Biochemist: Which surface does our nanobody cover on its target, protein EsaB from Chromobacterium?

The target, possibly a single domain, is: MSKAFDPAQTLRWLSRRLASPQWSQGGLALEGALGERPARARRFDDGPTLALRLEAGEDDARRVCLSLAATEEALDDAAYLAGGRLWLLRRYPPCLTETELELLLKQQLALAQLLERKPEGQAAARPLPGSYA

The starting nanobody is: QVQLQESGGGLVQAGGSLRLSCAASGSISSNDGLGWYRQAPGKQRELVAVIVGTFTLYADSVKGRFTISRDNAKNTVYLQMDSLRPEDTAVYYCNAILGVDFTGDYWGQGTQVTVSS

The predicted pose of the binder on its target:
Amino acid sequence: MSKAFDPAQTLRWLSRRLASPQWSQGGLALEGALGERPARARRFDDGPTLALRLEAGEDDARRVCLSLAATEEALDDAAYLAGGRLWLLRRYPPCLTETELELLLKQQLALAQLLERKPEGQAAARPLPGSYA
Amino acid sequence: QVQLQESGGGLVQAGGSLRLSCAASGSISSNDGLGWYRQAPGKQRELVAVIVGTFTLYADSVKGRFTISRDNAKNTVYLQMDSLRPEDTAVYYCNAILGVDFTGDYWGQGTQVTVSS
Repeated sequence: MSKAFDPAQTLRWLSRRLASPQWSQGGLALEGALGERPARARRFDDGPTLALRLEAGEDDARRVCLSLAATEEALDDAAYLAGGRLWLLRRYPPCLTETELELLLKQQLALAQLLERKPEGQAAARPLPGSYA
Repeated sequence: QVQLQESGGGLVQAGGSLRLSCAASGSISSNDGLGWYRQAPGKQRELVAVIVGTFTLYADSVKGRFTISRDNAKNTVYLQMDSLRPEDTAVYYCNAILGVDFTGDYWGQGTQVTVSS
């Protein structure tokens, strides 16, 4: 049987996968980076939240919000502006196995990549990595 | 370590169809992210489609025309491309994202798709 995580266990699981993890608010808030992407998590009894910073700013807000609203797979995800950058927020279920958590997180990361892509005249959000053995 | 090999690219007339395949070797689970990107001449690489478990996501430009799927028994992801347009002309790359820290970010060598008018 896969072990289910409550919200506190979910944040602890995340903290082991974040670069430079920092706890605050008495363990109710966690910040760090998933790869190069800044991330913020909050603990709530009805499910933790995770916000991922987009490489998109105030000038992109209309485009991002329209794309998010048009994406049926985005469930109840939301975008908000903080510090001149848009963030993609998802509330996670309060009881998740590790496998379910990984699945939902990878989905949120894929959505973040889609939303920050600009249609014209902008550099790619992520350049092609080099090929190595 | 994971190796990805694309196939199925080629020349096709507008309105036609192609099916791309990407065979993965190594340790890929059904919950890892697999996807397709494309890069047209003079343009930046863009996401086309991604599949994670049963979750699929498509770029707006291909919704309704392209379908991503995977066969876990063959460790292969597919991109069915229908109603092709000349603007779909690009090199298509298979991508696999393993783990949540993204240290397992793997790319294939790419396959050319050319759509003639």

Structural biologist: The site is mostly helical, running along target T99 to L114 and taking in nearby helices, a strand and loops. Numbering is sequential along each chain, without an antibody scheme. Every structure and binding effect we discuss is computed, not measured.

Biochemist: What happens with G99Q, in the binder's CDR3?

Structural biologist: The starting design has no reliable placement on the target, so G99 has no assignable partners. The change is predicted to diminish binding. The variant's placement is uncertain too, so contacts cannot say why.

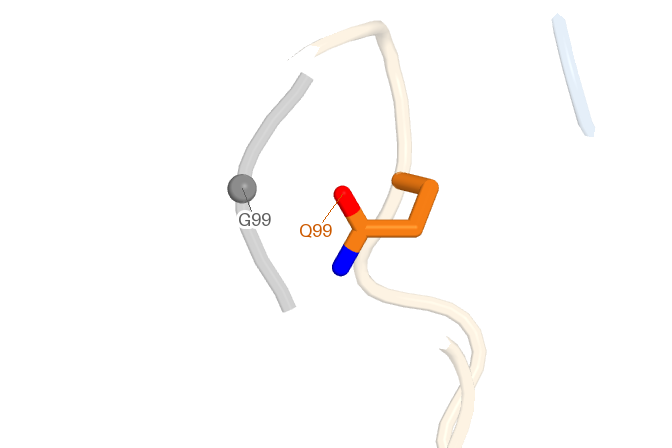
G99Q, with the old binder laid onto the new pose, shows the old side chain gray and the new orange, while target residues, blue in close-ups, are too distant to appear. In every panel, a dashed line is a polar contact in that particular model; only those that persist from model to model count as bonds in the text.

Biochemist: And V52S+T56N, in CDR2?

Structural biologist: Neither original residue has defined contacts. Together these changes are predicted to destabilize the complex. There is still no dependable pose to interpret, and the start remains the working design.

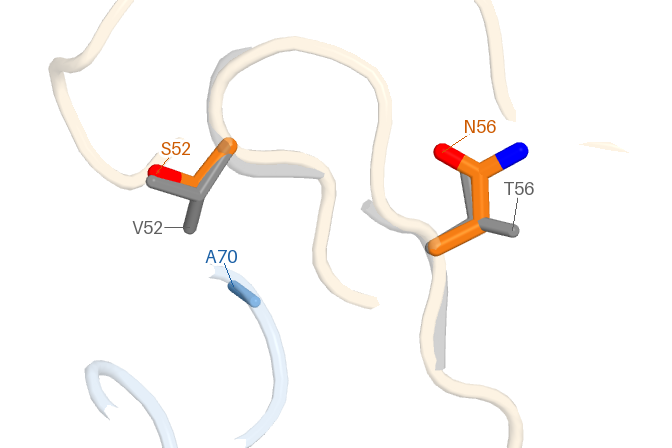
V52S+T56N near target A70, with the old binder laid onto the new pose.

Biochemist: What about G33L+T56I, spanning CDR1 and CDR2?

Structural biologist: Again the old contacts are unknown. This pair is predicted to boost binding greatly and becomes the working design. A defined pose appears, with binder L33 resting against target K106 and binder I56 grazing target E73. Leucine plausibly supplies a nonpolar surface for the lysine's hydrocarbon stem, but the gain cannot be assigned to either change alone.

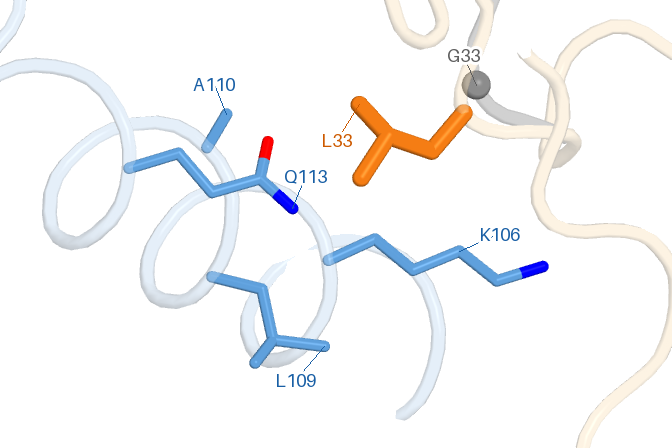
G33L with target K106, L109, A110 and Q113.

Biochemist: How does I97Q in CDR3 fare?

Structural biologist: Binder I97 only brushes target K106 and Q113. Glutamine is predicted to destabilize the complex severely. It still brushes K106, but binder framework residue L47 loses its packing against target L114. The isoleucine may support the shape of the binding face more than it grips the target.

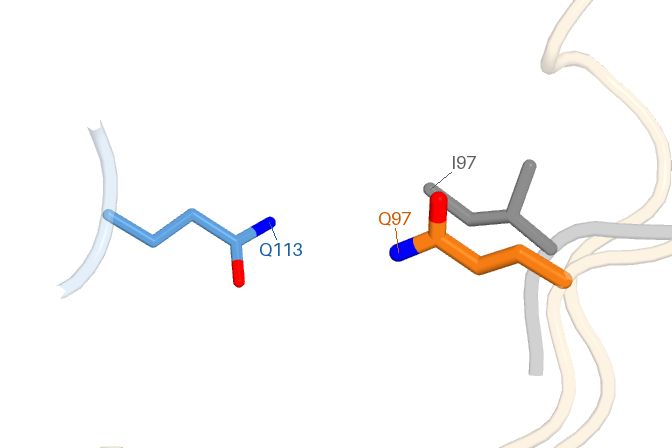
I97Q beside target Q113.

Biochemist: What does V50Y do in CDR2?

Structural biologist: Binder V50 sits against target A110. Tyrosine is predicted to diminish binding sharply, and the binder can no longer be placed reliably. The helix probably comes too close at this alanine to admit an aromatic ring.

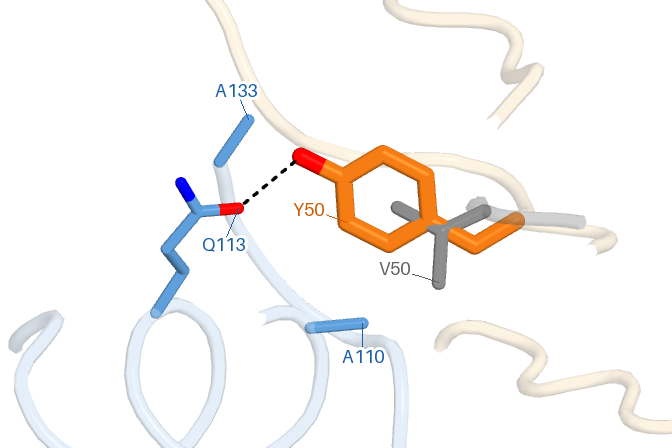
V50Y with target A110, Q113 and A133.

Biochemist: And T103G, in CDR3?

Structural biologist: Binder T103 makes no consistent contact with the target. Glycine is predicted to stabilize the complex, so it joins the working design. G103 lightly touches target G35. That contact explains little, but losing the side chain may let the loop bend or approach more comfortably.

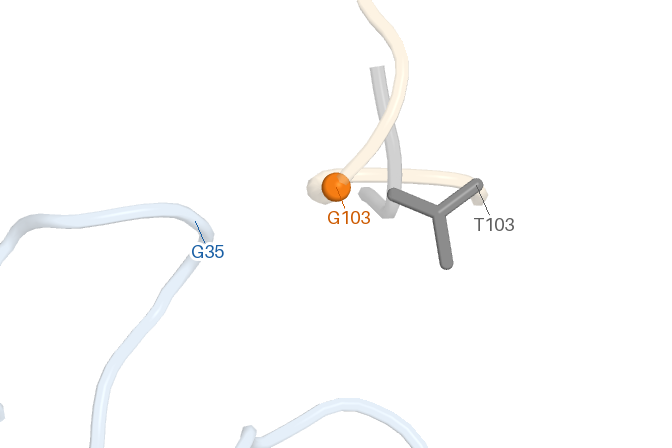
T103G near target G35.

Biochemist: What follows from F55M in CDR2?

Structural biologist: Binder F55 lies against target E73 and Q107. The change is predicted to boost binding and is carried forward. Methionine keeps the same partners, while CDR1 gains contacts: binder N31 hydrogen-bonds to the backbone of target T99, binder D32 forms a salt bridge with target K106, and binder L33 reaches target A110. A flexible chain replacing a rigid ring may let the whole face settle onto the helix.

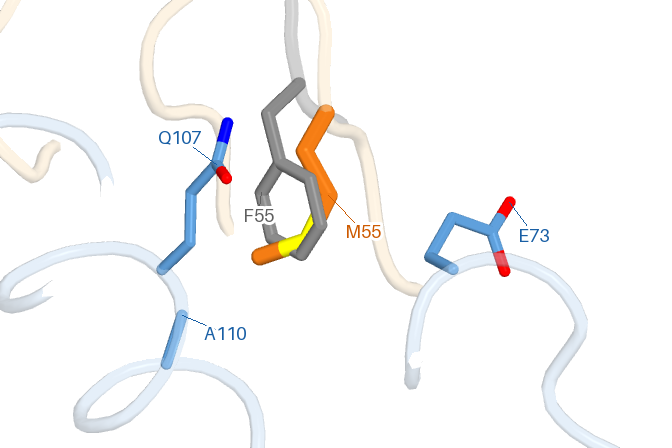
F55M with target E73, Q107 and A110.

Biochemist: How about L33R+G53H, in CDR1 and CDR2?

Structural biologist: Binder L33 nestles among target K106, L109 and A110, while binder G53 skims target L103. The pair is predicted to destabilize the complex greatly, leaving no trustworthy pose. Arginine would put positive charge beside a lysine and a nonpolar patch, and histidine might crowd the interface. Either could be responsible.

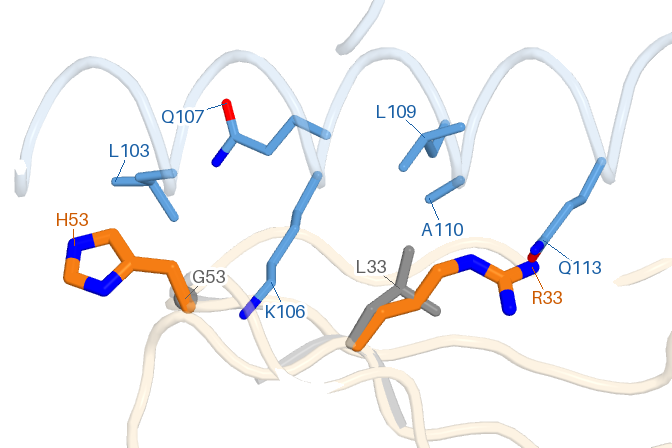
L33R+G53H laid onto the earlier design's pose, with target L103, K106, Q107, L109, A110 and Q113.

Biochemist: What about L33F alone?

Structural biologist: The leucine has those same partners, target K106, L109 and A110. Phenylalanine is predicted to diminish binding. It retains L109 and A110 but trades K106 for target Q113, and binder V52 gains a backbone hydrogen bond to target Q107. Leucine's shape apparently suits the site better, perhaps because it covers the lysine stem.

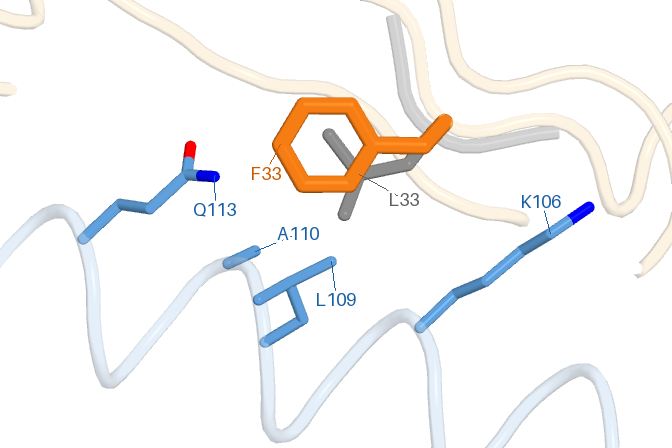
L33F with target K106, L109, A110 and Q113.

Biochemist: And N31Y+G53L, again in CDR1 and CDR2?

Structural biologist: Binder N31 hydrogen-bonds to the target's T99 backbone, leans on its L103 and makes a backbone hydrogen bond to its K106. Binder G53 just reaches L103. This variant is predicted to destabilize the complex. Both new side chains pack against L103 and the K106 bond survives, but Y31 rests on T99 without the hydrogen bond. Binder A59 also loses target R117. Added bulk may not repay those losses, though the changes cannot be judged separately.

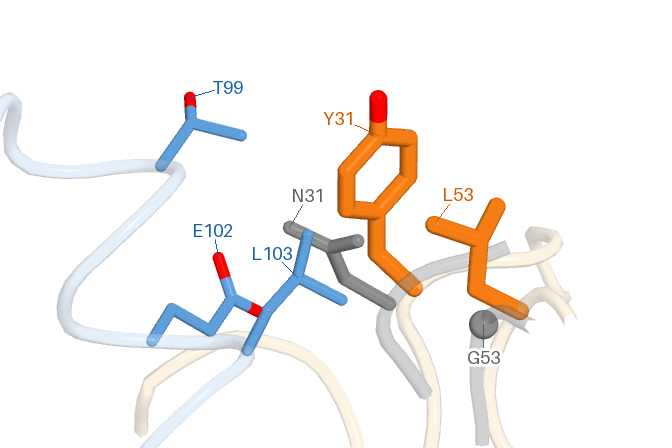
N31Y+G53L with target T99, E102 and L103.

Biochemist: What is the effect of L98Q in CDR3?

Structural biologist: Binder L98 has only glancing contact with target K106. Glutamine is predicted to diminish binding substantially. That contact persists, but binder D32 loses both its salt bridge to K106 and its presumably repulsive closeness to target E102. Binder F102 also loses its backbone hydrogen bond with target G35. The leucine may help hold CDR1 and CDR3 in position.

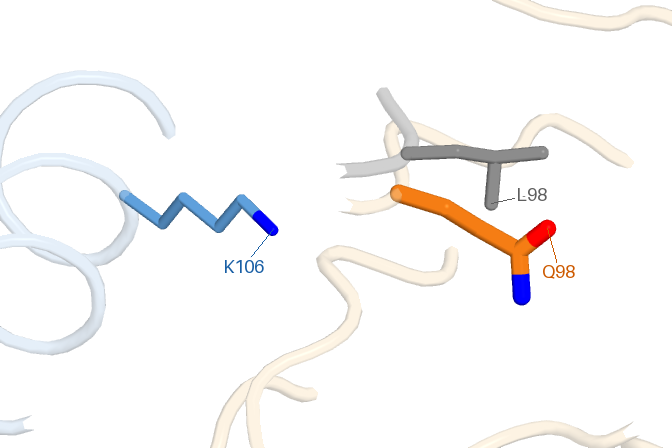
L98Q beside target K106.

Biochemist: What does G99Q do in the current working design?

Structural biologist: Binder G99 now hydrogen-bonds through its backbone to target K106. Here the change is predicted to destabilize the complex markedly. The binder adopts a different pose, with its Q99 grazing target L66. The loop may need glycine's small size or unusual backbone freedom.

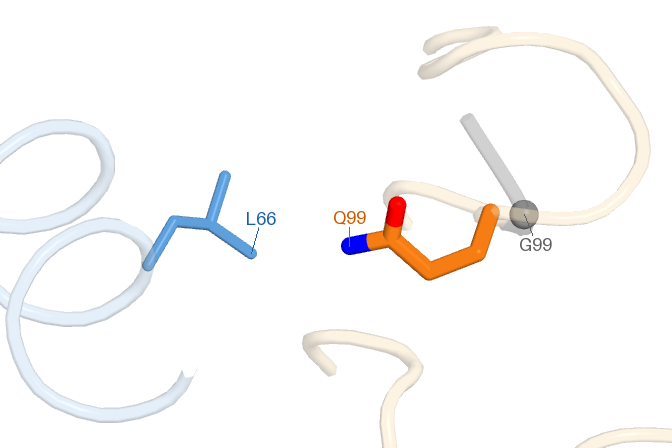
G99Q near target L66, with the old binder laid onto the new pose.

Biochemist: And F102W, further along CDR3?

Structural biologist: Binder F102 packs among target R17, L34, L105, K106 and L109, and shares a backbone-to-backbone hydrogen bond with target G35. Tryptophan is predicted to diminish binding steeply. It keeps the packing partners but loses that bond, and binder V50 comes off target A110. The larger ring probably props the surfaces apart.

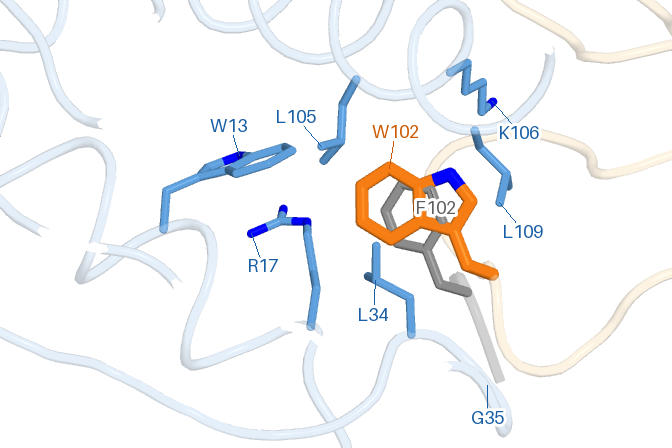
F102W with target W13, R17, L34, G35, L105, K106 and L109.

Biochemist: How does G103E fare next door?

Structural biologist: Binder G103 is in faint contact with target G35. Glutamate is predicted to destabilize the complex. It makes the same faint contact, so contacts offer no explanation. Since glycine is favored over both threonine and glutamate, this turn may prefer having no side chain.

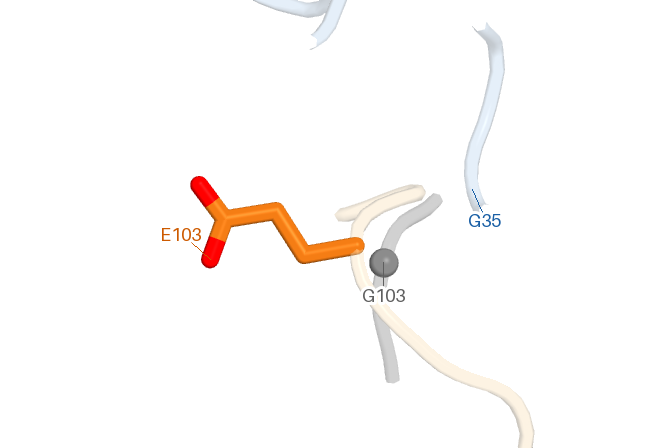
G103E near target G35.

Biochemist: What about L33I+F102L?

Structural biologist: Binder L33 covers target K106, L109 and A110. Binder F102 sits among target R17, L34, L105, K106 and L109, with its backbone bond to target G35. The combination is predicted to diminish binding greatly. The pose shifts, with I33 keeping only K106 and L102 only L109. Binder Y37 loses its hydrogen bond to target Q113, and binder E46 its salt bridge to target R117. Binder V52 gains a backbone bond to target Q107 and binder D32 leaves the like-charged target E102, apparently without compensating. Shape seems to matter beyond hydrophobicity, though neither change is isolated.

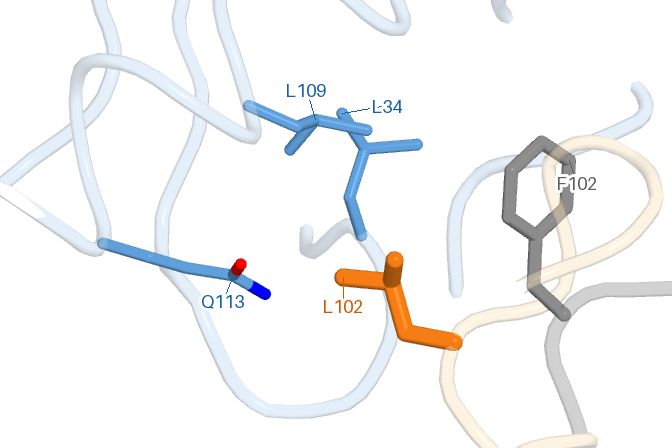
F102L with target L34, L109 and Q113, the old binder laid onto the new pose.

Biochemist: Which design comes out best overall?

Structural biologist: The one carrying G33L+F55M+T56I+T103G. Together these changes are predicted to boost binding greatly over the start, and the modelled interface is confident.

Its sequence is: QVQLQESGGGLVQAGGSLRLSCAASGSISSNDLLGWYRQAPGKQRELVAVIVGTMILYADSVKGRFTISRDNAKNTVYLQMDSLRPEDTAVYYCNAILGVDFGGDYWGQGTQVTVSS

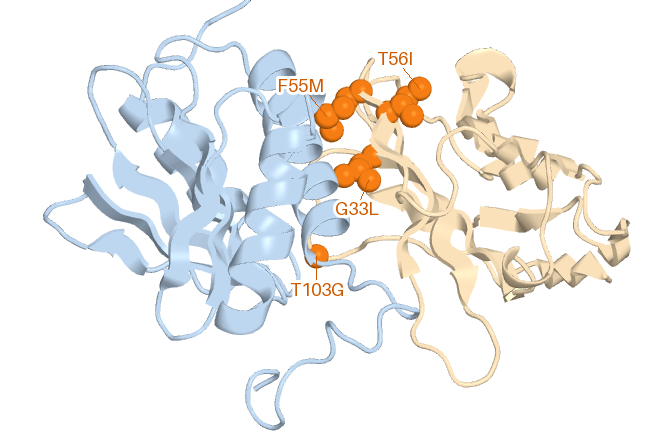
The whole final complex, with the target pale blue, the binder pale orange and side chains that differ from the start as orange spheres.

Biochemist: So what does this target want from a binder?

Structural biologist: The predictions favor closely fitted nonpolar side chains along the target helix. On the binder, that means leucine at 33, a compact valine at 50, flexible methionine at 55 and phenylalanine at 102. Target K106 is the hub: binder L33, V52 and F102 pack around it, D32 pairs with its charge, and the N31 and G99 backbones hydrogen-bond to it. The binder's framework extends the interface, with Y37 bonding to target Q113, L47 covering target L114 and E46 pairing with target R117.

In CDR3, the predictions favor glycine at 99 and 103, and hydrophobic residues at 97 and 98 even though these scarcely meet the target. They disfavor glutamine at 97 through 99, glutamate at 103, and larger aromatic replacements at 33, 50 and 102.